# Side-chain recognition between a minibinder and a DUF305 protein

The starting design was a helical minibinder of 86 residues, set against a DUF305 domain-containing protein from Alphaproteobacteria.

Target: MKPFALILGALALTACGGQPPATSYQTDGAPDPHGDAMHAAPNDTEATRAYKQSMTAMMTDAPPFTGDADVDFMQQMRVHHVAAVAMARAELAHGKDAEVRKLAQTVIEAQQQEIAQIDRWLRAKGR

Starting design: SREANRLLAMAIRATDDEPRFMRLVDRLLRLLSEDEELIDTFRRRARELIRAANNNPDPDVRQAVYDQAMALLEFFAMFTGGAAAQ

Predicted starting complex, target first:
Amino acid sequence: MKPFALILGALALTACGGQPPATSYQTDGAPDPHGDAMHAAPNDTEATRAYKQSMTAMMTDAPPFTGDADVDFMQQMRVHHVAAVAMARAELAHGKDAEVRKLAQTVIEAQQQEIAQIDRWLRAKGR
Amino acid sequence: SREANRLLAMAIRATDDEPRFMRLVDRLLRLLSEDEELIDTFRRRARELIRAANNNPDPDVRQAVYDQAMALLEFFAMFTGGAAAQ
């Protein structure tokens, strides 16, 4: 019935996948889309700062994997939903385009309801 | 930067030794940032992940959580202005 928002910040999972520990960090050319994009900079707009903060929160708030597919899905999706709501609120605070603002409102409403569903399920599992 | 990459490579090899891992994490975080709140946030999460991994008897889950911890540190390095990338 309700749409699950497909906000897959898959970047972290790809970086996690299967790399040999020691040698992964010796190469140079691969990480170039990197350093100029995501850091907090002194001249960031309020909107950019908010977007960067939501991306940081996805990394810092992600619970450890448990190996249970249902628990891992619910826990990780909750983190992504919280970040999406934060980005949508930043759009409402700083964005001007009516279509984009309407999408942001829809994101907030739908994903807050899904967060509540996730929280009820996790609580029922003792989490 | 070469030092950040060296610390990351050393941290990968120390994931099963929480005290050593956390010393390397702290060195990495302080090398790349002066923002104490940001450092504390990432240090706390890294410790939580490494403890969860080392307390998990399933080796596949342990490795997946080690990978999470390393992804967190790689993200920090990228986020703080590319000290590892220039």

The binder's third and fourth helices lay along a target helix bearing Thr56, Met59 and Thr60, and along the loop that followed it, from Ala62 to Thr66. Binder residues Arg45 and Gln68 hydrogen-bonded to the target's backbone amid largely nonpolar contacts, while Phe79 reached the target's Met38 and His39. All structures and binding outcomes described here were computed predictions, not measurements.

## 1. Candidate N5R/V65I

The paired change N5R/V65I left computed binding about the same. Arg5 gave up a faint contact with the target's Tyr25, while Ile65 met target residues Pro64 and Phe65 as valine had. The extra carbon seemed to be accommodated without benefit, and the starting sequence remained the working design.

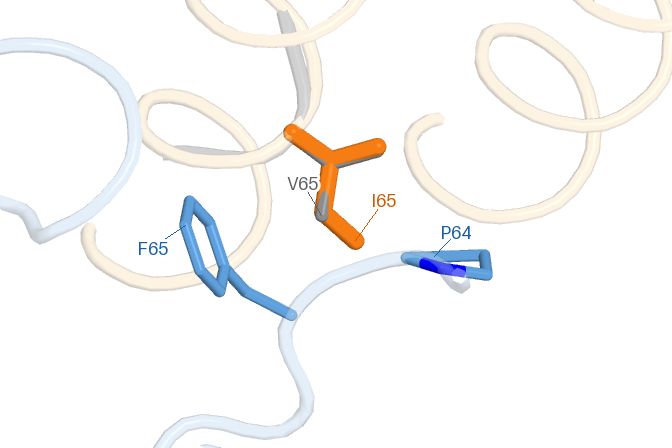
V65I beside target Pro64 and Phe65, with the old side chain in gray, the new one in orange and the target's residues in blue. Each close-up shows one of several predicted models, with close polar atoms joined by dashes; the text goes by what most predictions agree on, which may be fewer bonds.

## 2. Candidate A71Q

A71Q was predicted to be harmless but no help, and was not kept. Alanine and glutamine alike only grazed the target's Met59, so the longer polar side chain had apparently found no partner.

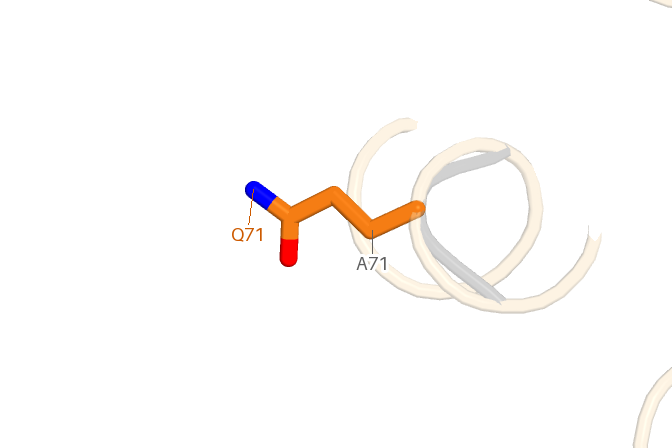
A71Q, with no target residue near enough to be drawn.

## 3. Candidate I12R/F75Y

With I12R/F75Y, computed binding went up sharply. Tyr75 preserved phenylalanine's contacts with target Thr56 and Met59, reached Met38, and hydrogen-bonded to both the backbone and the side chain of Thr56. Position 12 had no lasting target contact before or after. The new hydroxyl was thus the likelier cause, although neither change was made alone. Both entered the working design.

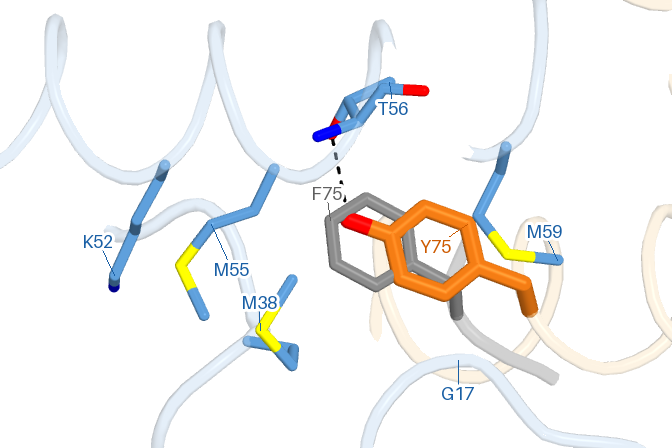
F75Y among target residues including Met38, Thr56 and Met59.

## 4. Candidate Q68Y

Q68Y was predicted to destabilize the complex severely and was dropped. Gln68 had rested against target Pro64 and Phe65 while hydrogen-bonding to the backbone of Pro63 and Phe65. With tyrosine, the binder could not be placed reliably. A glutamine amide can donate and accept hydrogen bonds in a compact space, an arrangement the bulky ring probably could not copy.

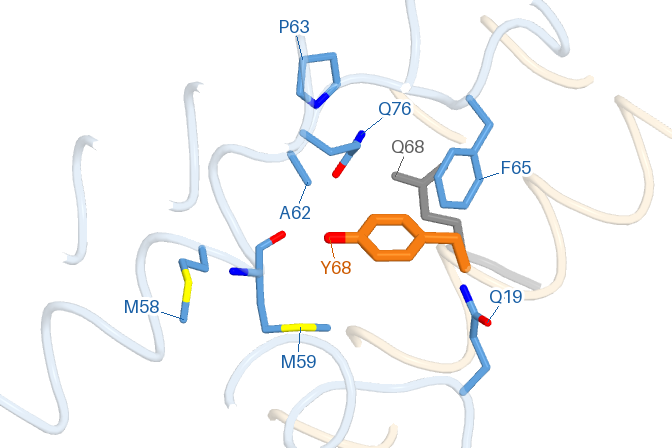
Q68Y overlaid on the earlier pose, near target Met59, Pro63 and Phe65.

## 5. Candidate M78K

M78K was superior by the score and joined the working design. Met78 had brushed the target's Gly35, whereas Lys78 brushed His39 in a shifted pose. Such marginal contacts did not explain the gain.

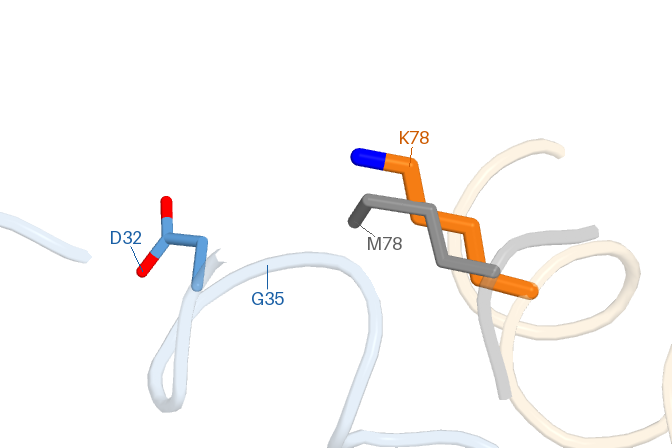
M78K with target Asp32 and Gly35.

## 6. Candidate A52L

The A52L candidate was predicted to bind far more weakly and was set aside. Ala52, on the binder's third helix, had sat against the target's Pro64, and the leucine variant had no dependable binding mode. The proline ring presumably left room for a methyl group and little more.

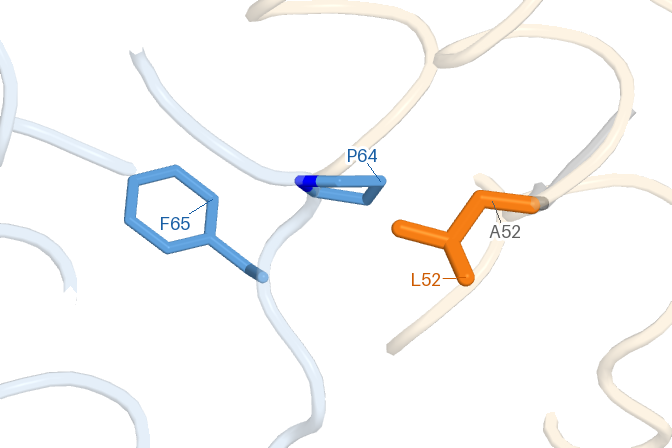
A52L overlaid on the earlier pose, beside target Pro64 and Phe65.

## 7. Candidate R45V

Computed binding fell steeply with R45V, so arginine stayed. In the working design, Arg45 lay across target Thr60 and Asp61 and hydrogen-bonded to the backbone of Thr60, Asp61 and Ala62. Valine offered neither the reach nor a side-chain donor, which may be why no convincing complex emerged.

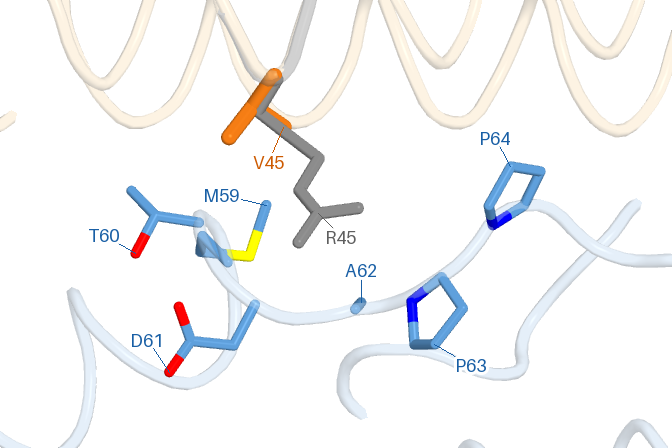
R45V overlaid on the earlier pose, along target residues Met59 to Pro64.

## 8. Candidate V65F

V65F was predicted to be very harmful and was discarded. Val65 had fitted against target Pro64 and Phe65, but phenylalanine left the binder's placement uncertain. Since isoleucine had been tolerated in the first candidate, the site seemed to accept a little extra bulk but not an aromatic ring.

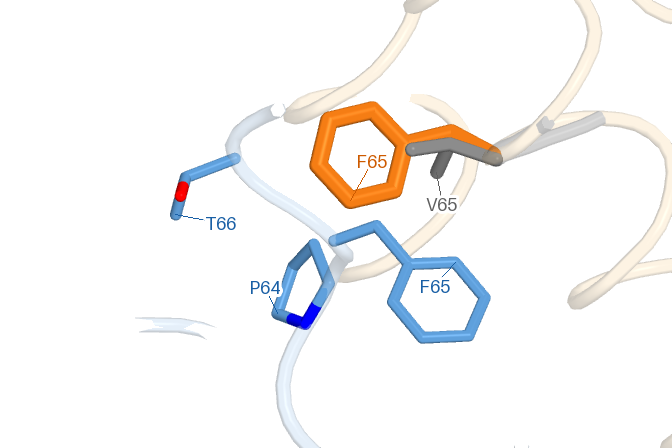
V65F overlaid on the earlier pose, facing target Pro64, Phe65 and Thr66.

## 9. Candidate N56Y

N56Y was far inferior by the score and was not adopted. Asn56, in a binder loop, had skimmed the target's Thr66, and tyrosine skimmed Phe65 as well. The binder moved, and its Phe79 and Gly81 gained backbone hydrogen bonds to target His39. These contacts gave no clear reason for the decline.

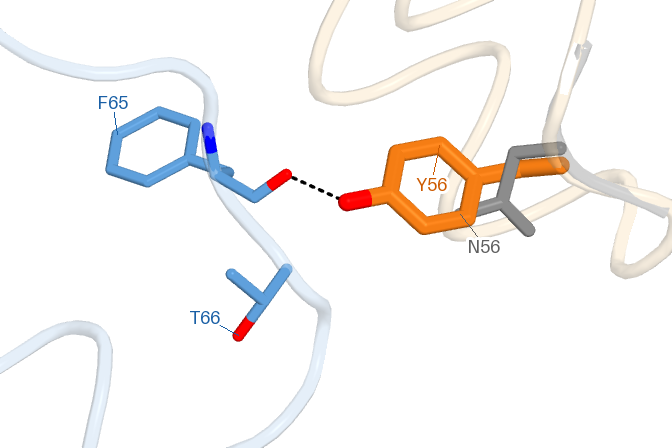
N56Y near target Phe65 and Thr66.

## 10. Candidate R45K

The R45K candidate was predicted to bind more tightly and became the working design. Lys45 still lay across target Thr60 and Asp61 and bonded to the backbone of Thr60 and Ala62, although the bond to Asp61 disappeared. Unlike valine, lysine preserved a long, positively charged donor. Its smaller tip may have suited the backbone carbonyls better than arginine's broad one as the pose adjusted.

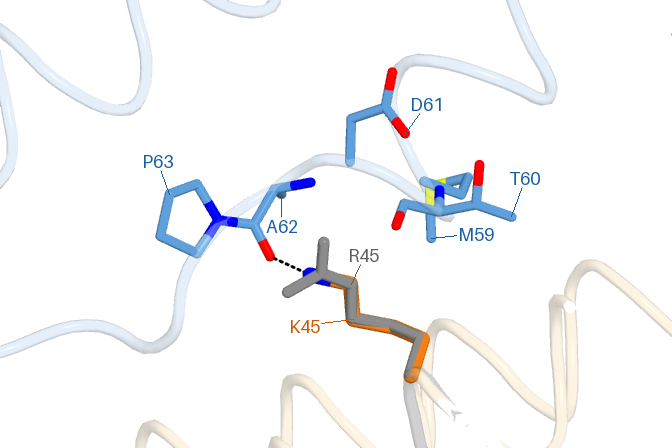
R45K along target residues Met59 to Pro63.

## 11. Candidate Y75T

Y75T sent computed binding down sharply, and tyrosine was retained. Thr75 still touched the target's Met59 but lost Met38 and every interaction with Thr56. The binder's Phe79 took up contact with Met38, evidently without compensating. A hydroxyl alone appeared insufficient without a ring to fill the space and carry it to Thr56.

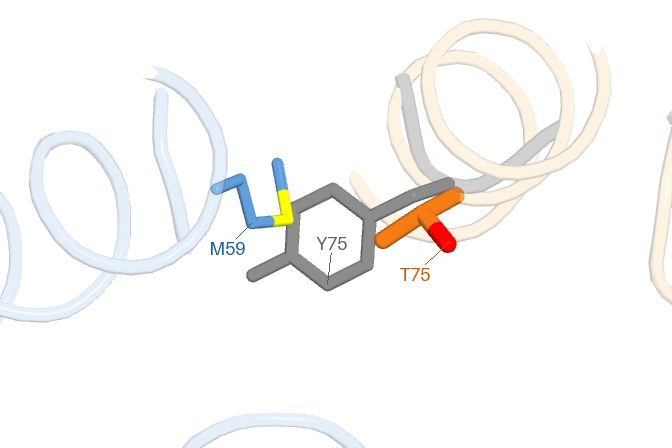
Y75T beside target Met59.

## 12. Candidate L72F

A large destabilization of the complex was predicted for L72F, which was rejected. Phe72 contacted target Met59 and Thr60 as leucine had, but the binder shifted: its Val65, Tyr75 and Phe79 parted from the target's Pro64, Met38 and Ala40, respectively. The larger ring probably acted as a wedge in the middle of the interface.

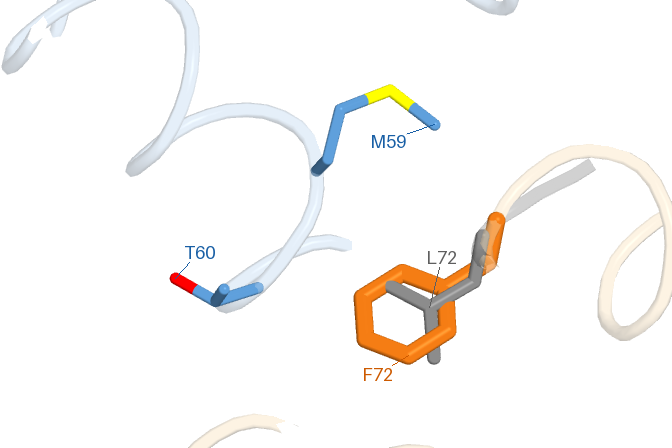
L72F against target Met59 and Thr60.

## 13. Candidate Q68I/L72D

Together, Q68I/L72D were predicted to be strongly harmful, and neither was kept. The binder had no trustworthy position on the target. Isoleucine could not supply Gln68's hydrogen bonds to the target loop, and aspartate put a charge where Leu72 had covered target Met59 and Thr60. Either change might have been responsible.

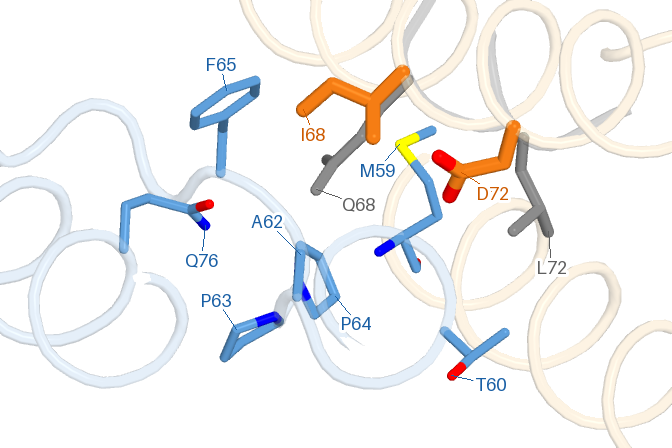
Q68I/L72D overlaid on the earlier pose, near target Met59, Thr60, Pro63 and Phe65.

## 14. Candidate N5R

Made alone, N5R left computed binding essentially level and was not carried forward. Neither asparagine nor arginine held a persistent target contact, consistent with this first-helix position lying outside the interface.

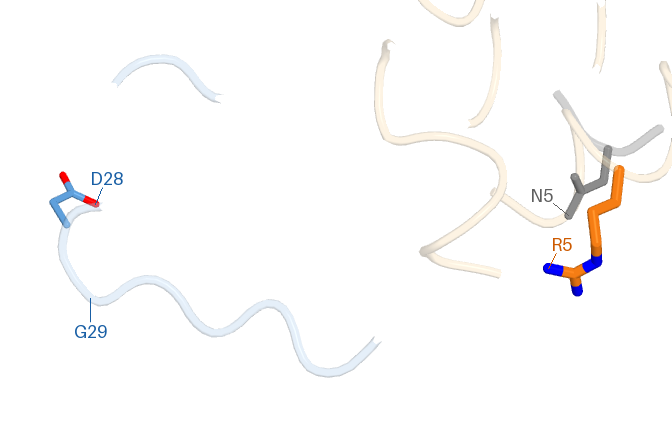
N5R with target Asp28 and Gly29.

## 15. Candidate Q68V

Q68V was predicted to bind much more weakly, so glutamine stayed. Valine lacked the amide that had bonded to the backbone of target Pro63 and Phe65, and the modelled arrangement became unreliable. A small side chain had now fared as poorly as a large one, suggesting that glutamine's hydrogen-bonding geometry mattered beyond size alone.

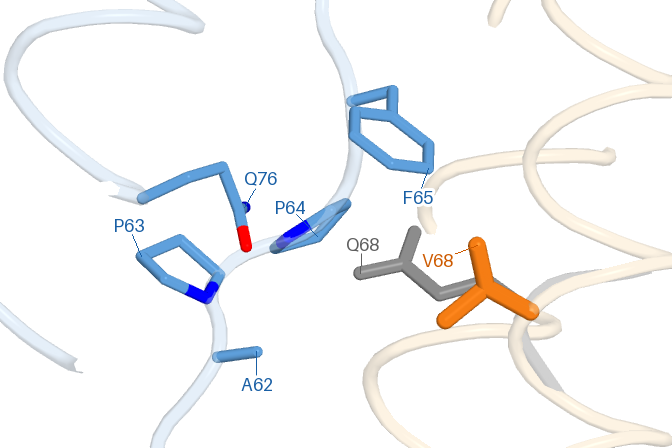
Q68V overlaid on the earlier pose, near target Ala62 to Phe65 and Gln76.

## 16. Candidate K45Y/L49I

By the score, K45Y/L49I was greatly inferior, and the working design stood. Tyrosine removed the ammonium group that had engaged the backbone of target Thr60 and Ala62, while isoleucine altered the branching of the side chain that met target Pro64. No well-defined binding mode resulted, and the two effects could not be separated.

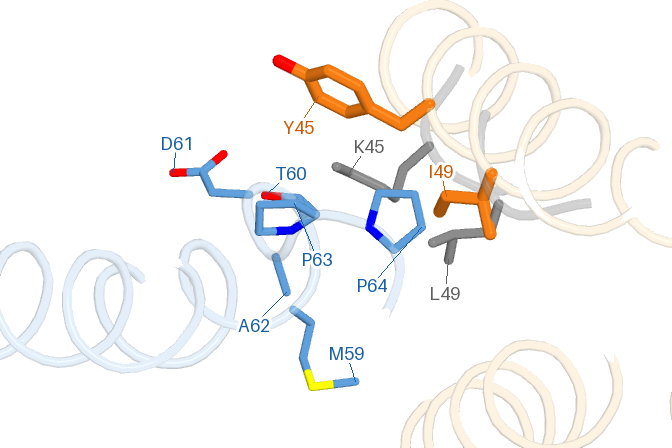
K45Y/L49I overlaid on the earlier pose, along target residues Met59 to Pro64.

## 17. Candidate K45M

K45M was predicted to destabilize the complex greatly and was not retained. Methionine resembled lysine in length and flexibility but could not donate hydrogen bonds to target Thr60 and Ala62, and the binder's position became doubtful. Reach alone therefore seemed inadequate without a charged donor at the tip.

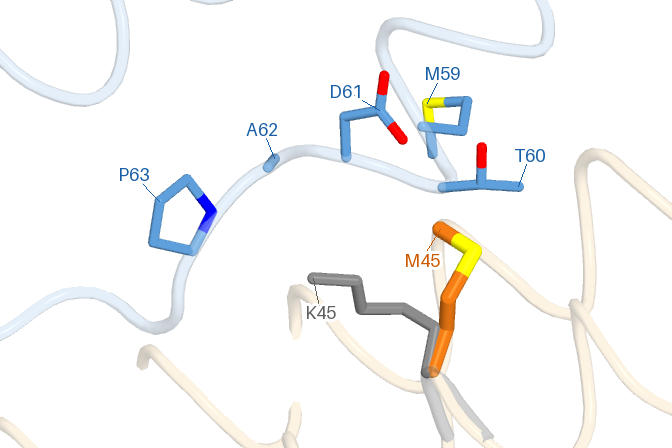
K45M overlaid on the earlier pose, along target residues Met59 to Pro63.

## 18. Candidate T41N/V61S

Computed binding went down with T41N/V61S, and the pair was left out. Asn41 lost threonine's contact with target Thr60, and Ser61 only glanced off target Thr66 and Gly67, whereas valine had rested on Thr66. The binder's Leu72 also slipped from Thr60. Looser packing plausibly caused the decline, though neither change was isolated.

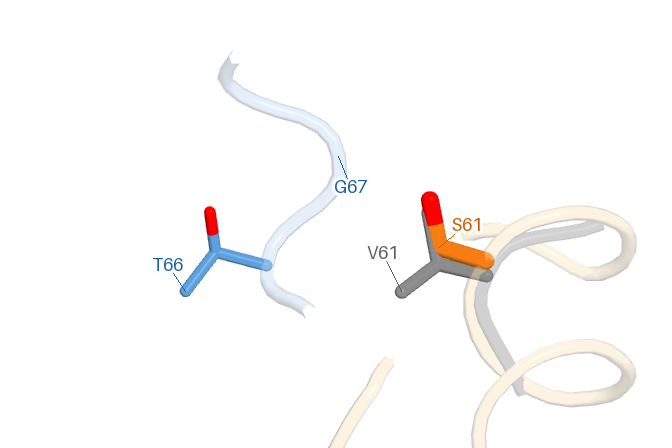
V61S near target Thr66 and Gly67.

## What the target wants from a binder

The best design overall was the tenth candidate, which carried I12R/R45K/F75Y/M78K and was predicted to bind far more tightly than the start, with a confidently modelled interface.

Final design: SREANRLLAMARRATDDEPRFMRLVDRLLRLLSEDEELIDTFRRKARELIRAANNNPDPDVRQAVYDQAMALLEYFAKFTGGAAAQ

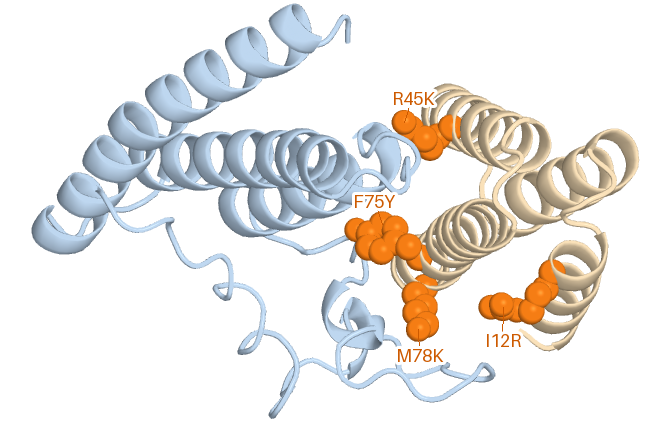
The final complex, with the target in pale blue, the binder in pale orange and side chains that differ from the start as orange spheres.

The predictions favored a binder that hydrogen-bonded to the target's exposed backbone. Binder position 45 called for a long, positively charged donor toward target Thr60 and Ala62, with lysine ahead of arginine. Position 68 called for glutamine toward target Pro63 and Phe65, and position 75 did best with tyrosine, bonded to target Thr56 and lying against Met38 and Met59. Lysine was also preferred to methionine at 78, for reasons the contacts left unclear.

Around these polar anchors, the predictions favored closely fitted nonpolar side chains: Ala52 and valine or isoleucine at 65 against the target's Pro64, and Leu72 over its Met59 and Thr60. The binder's Thr41, Leu49 and Val61 were best left in place, though they were changed only in pairs. The changes to avoid were large side chains at binder positions 52, 56, 65 and 72, a short one at 75, and any that removed the charged donor at 45 or the amide at 68.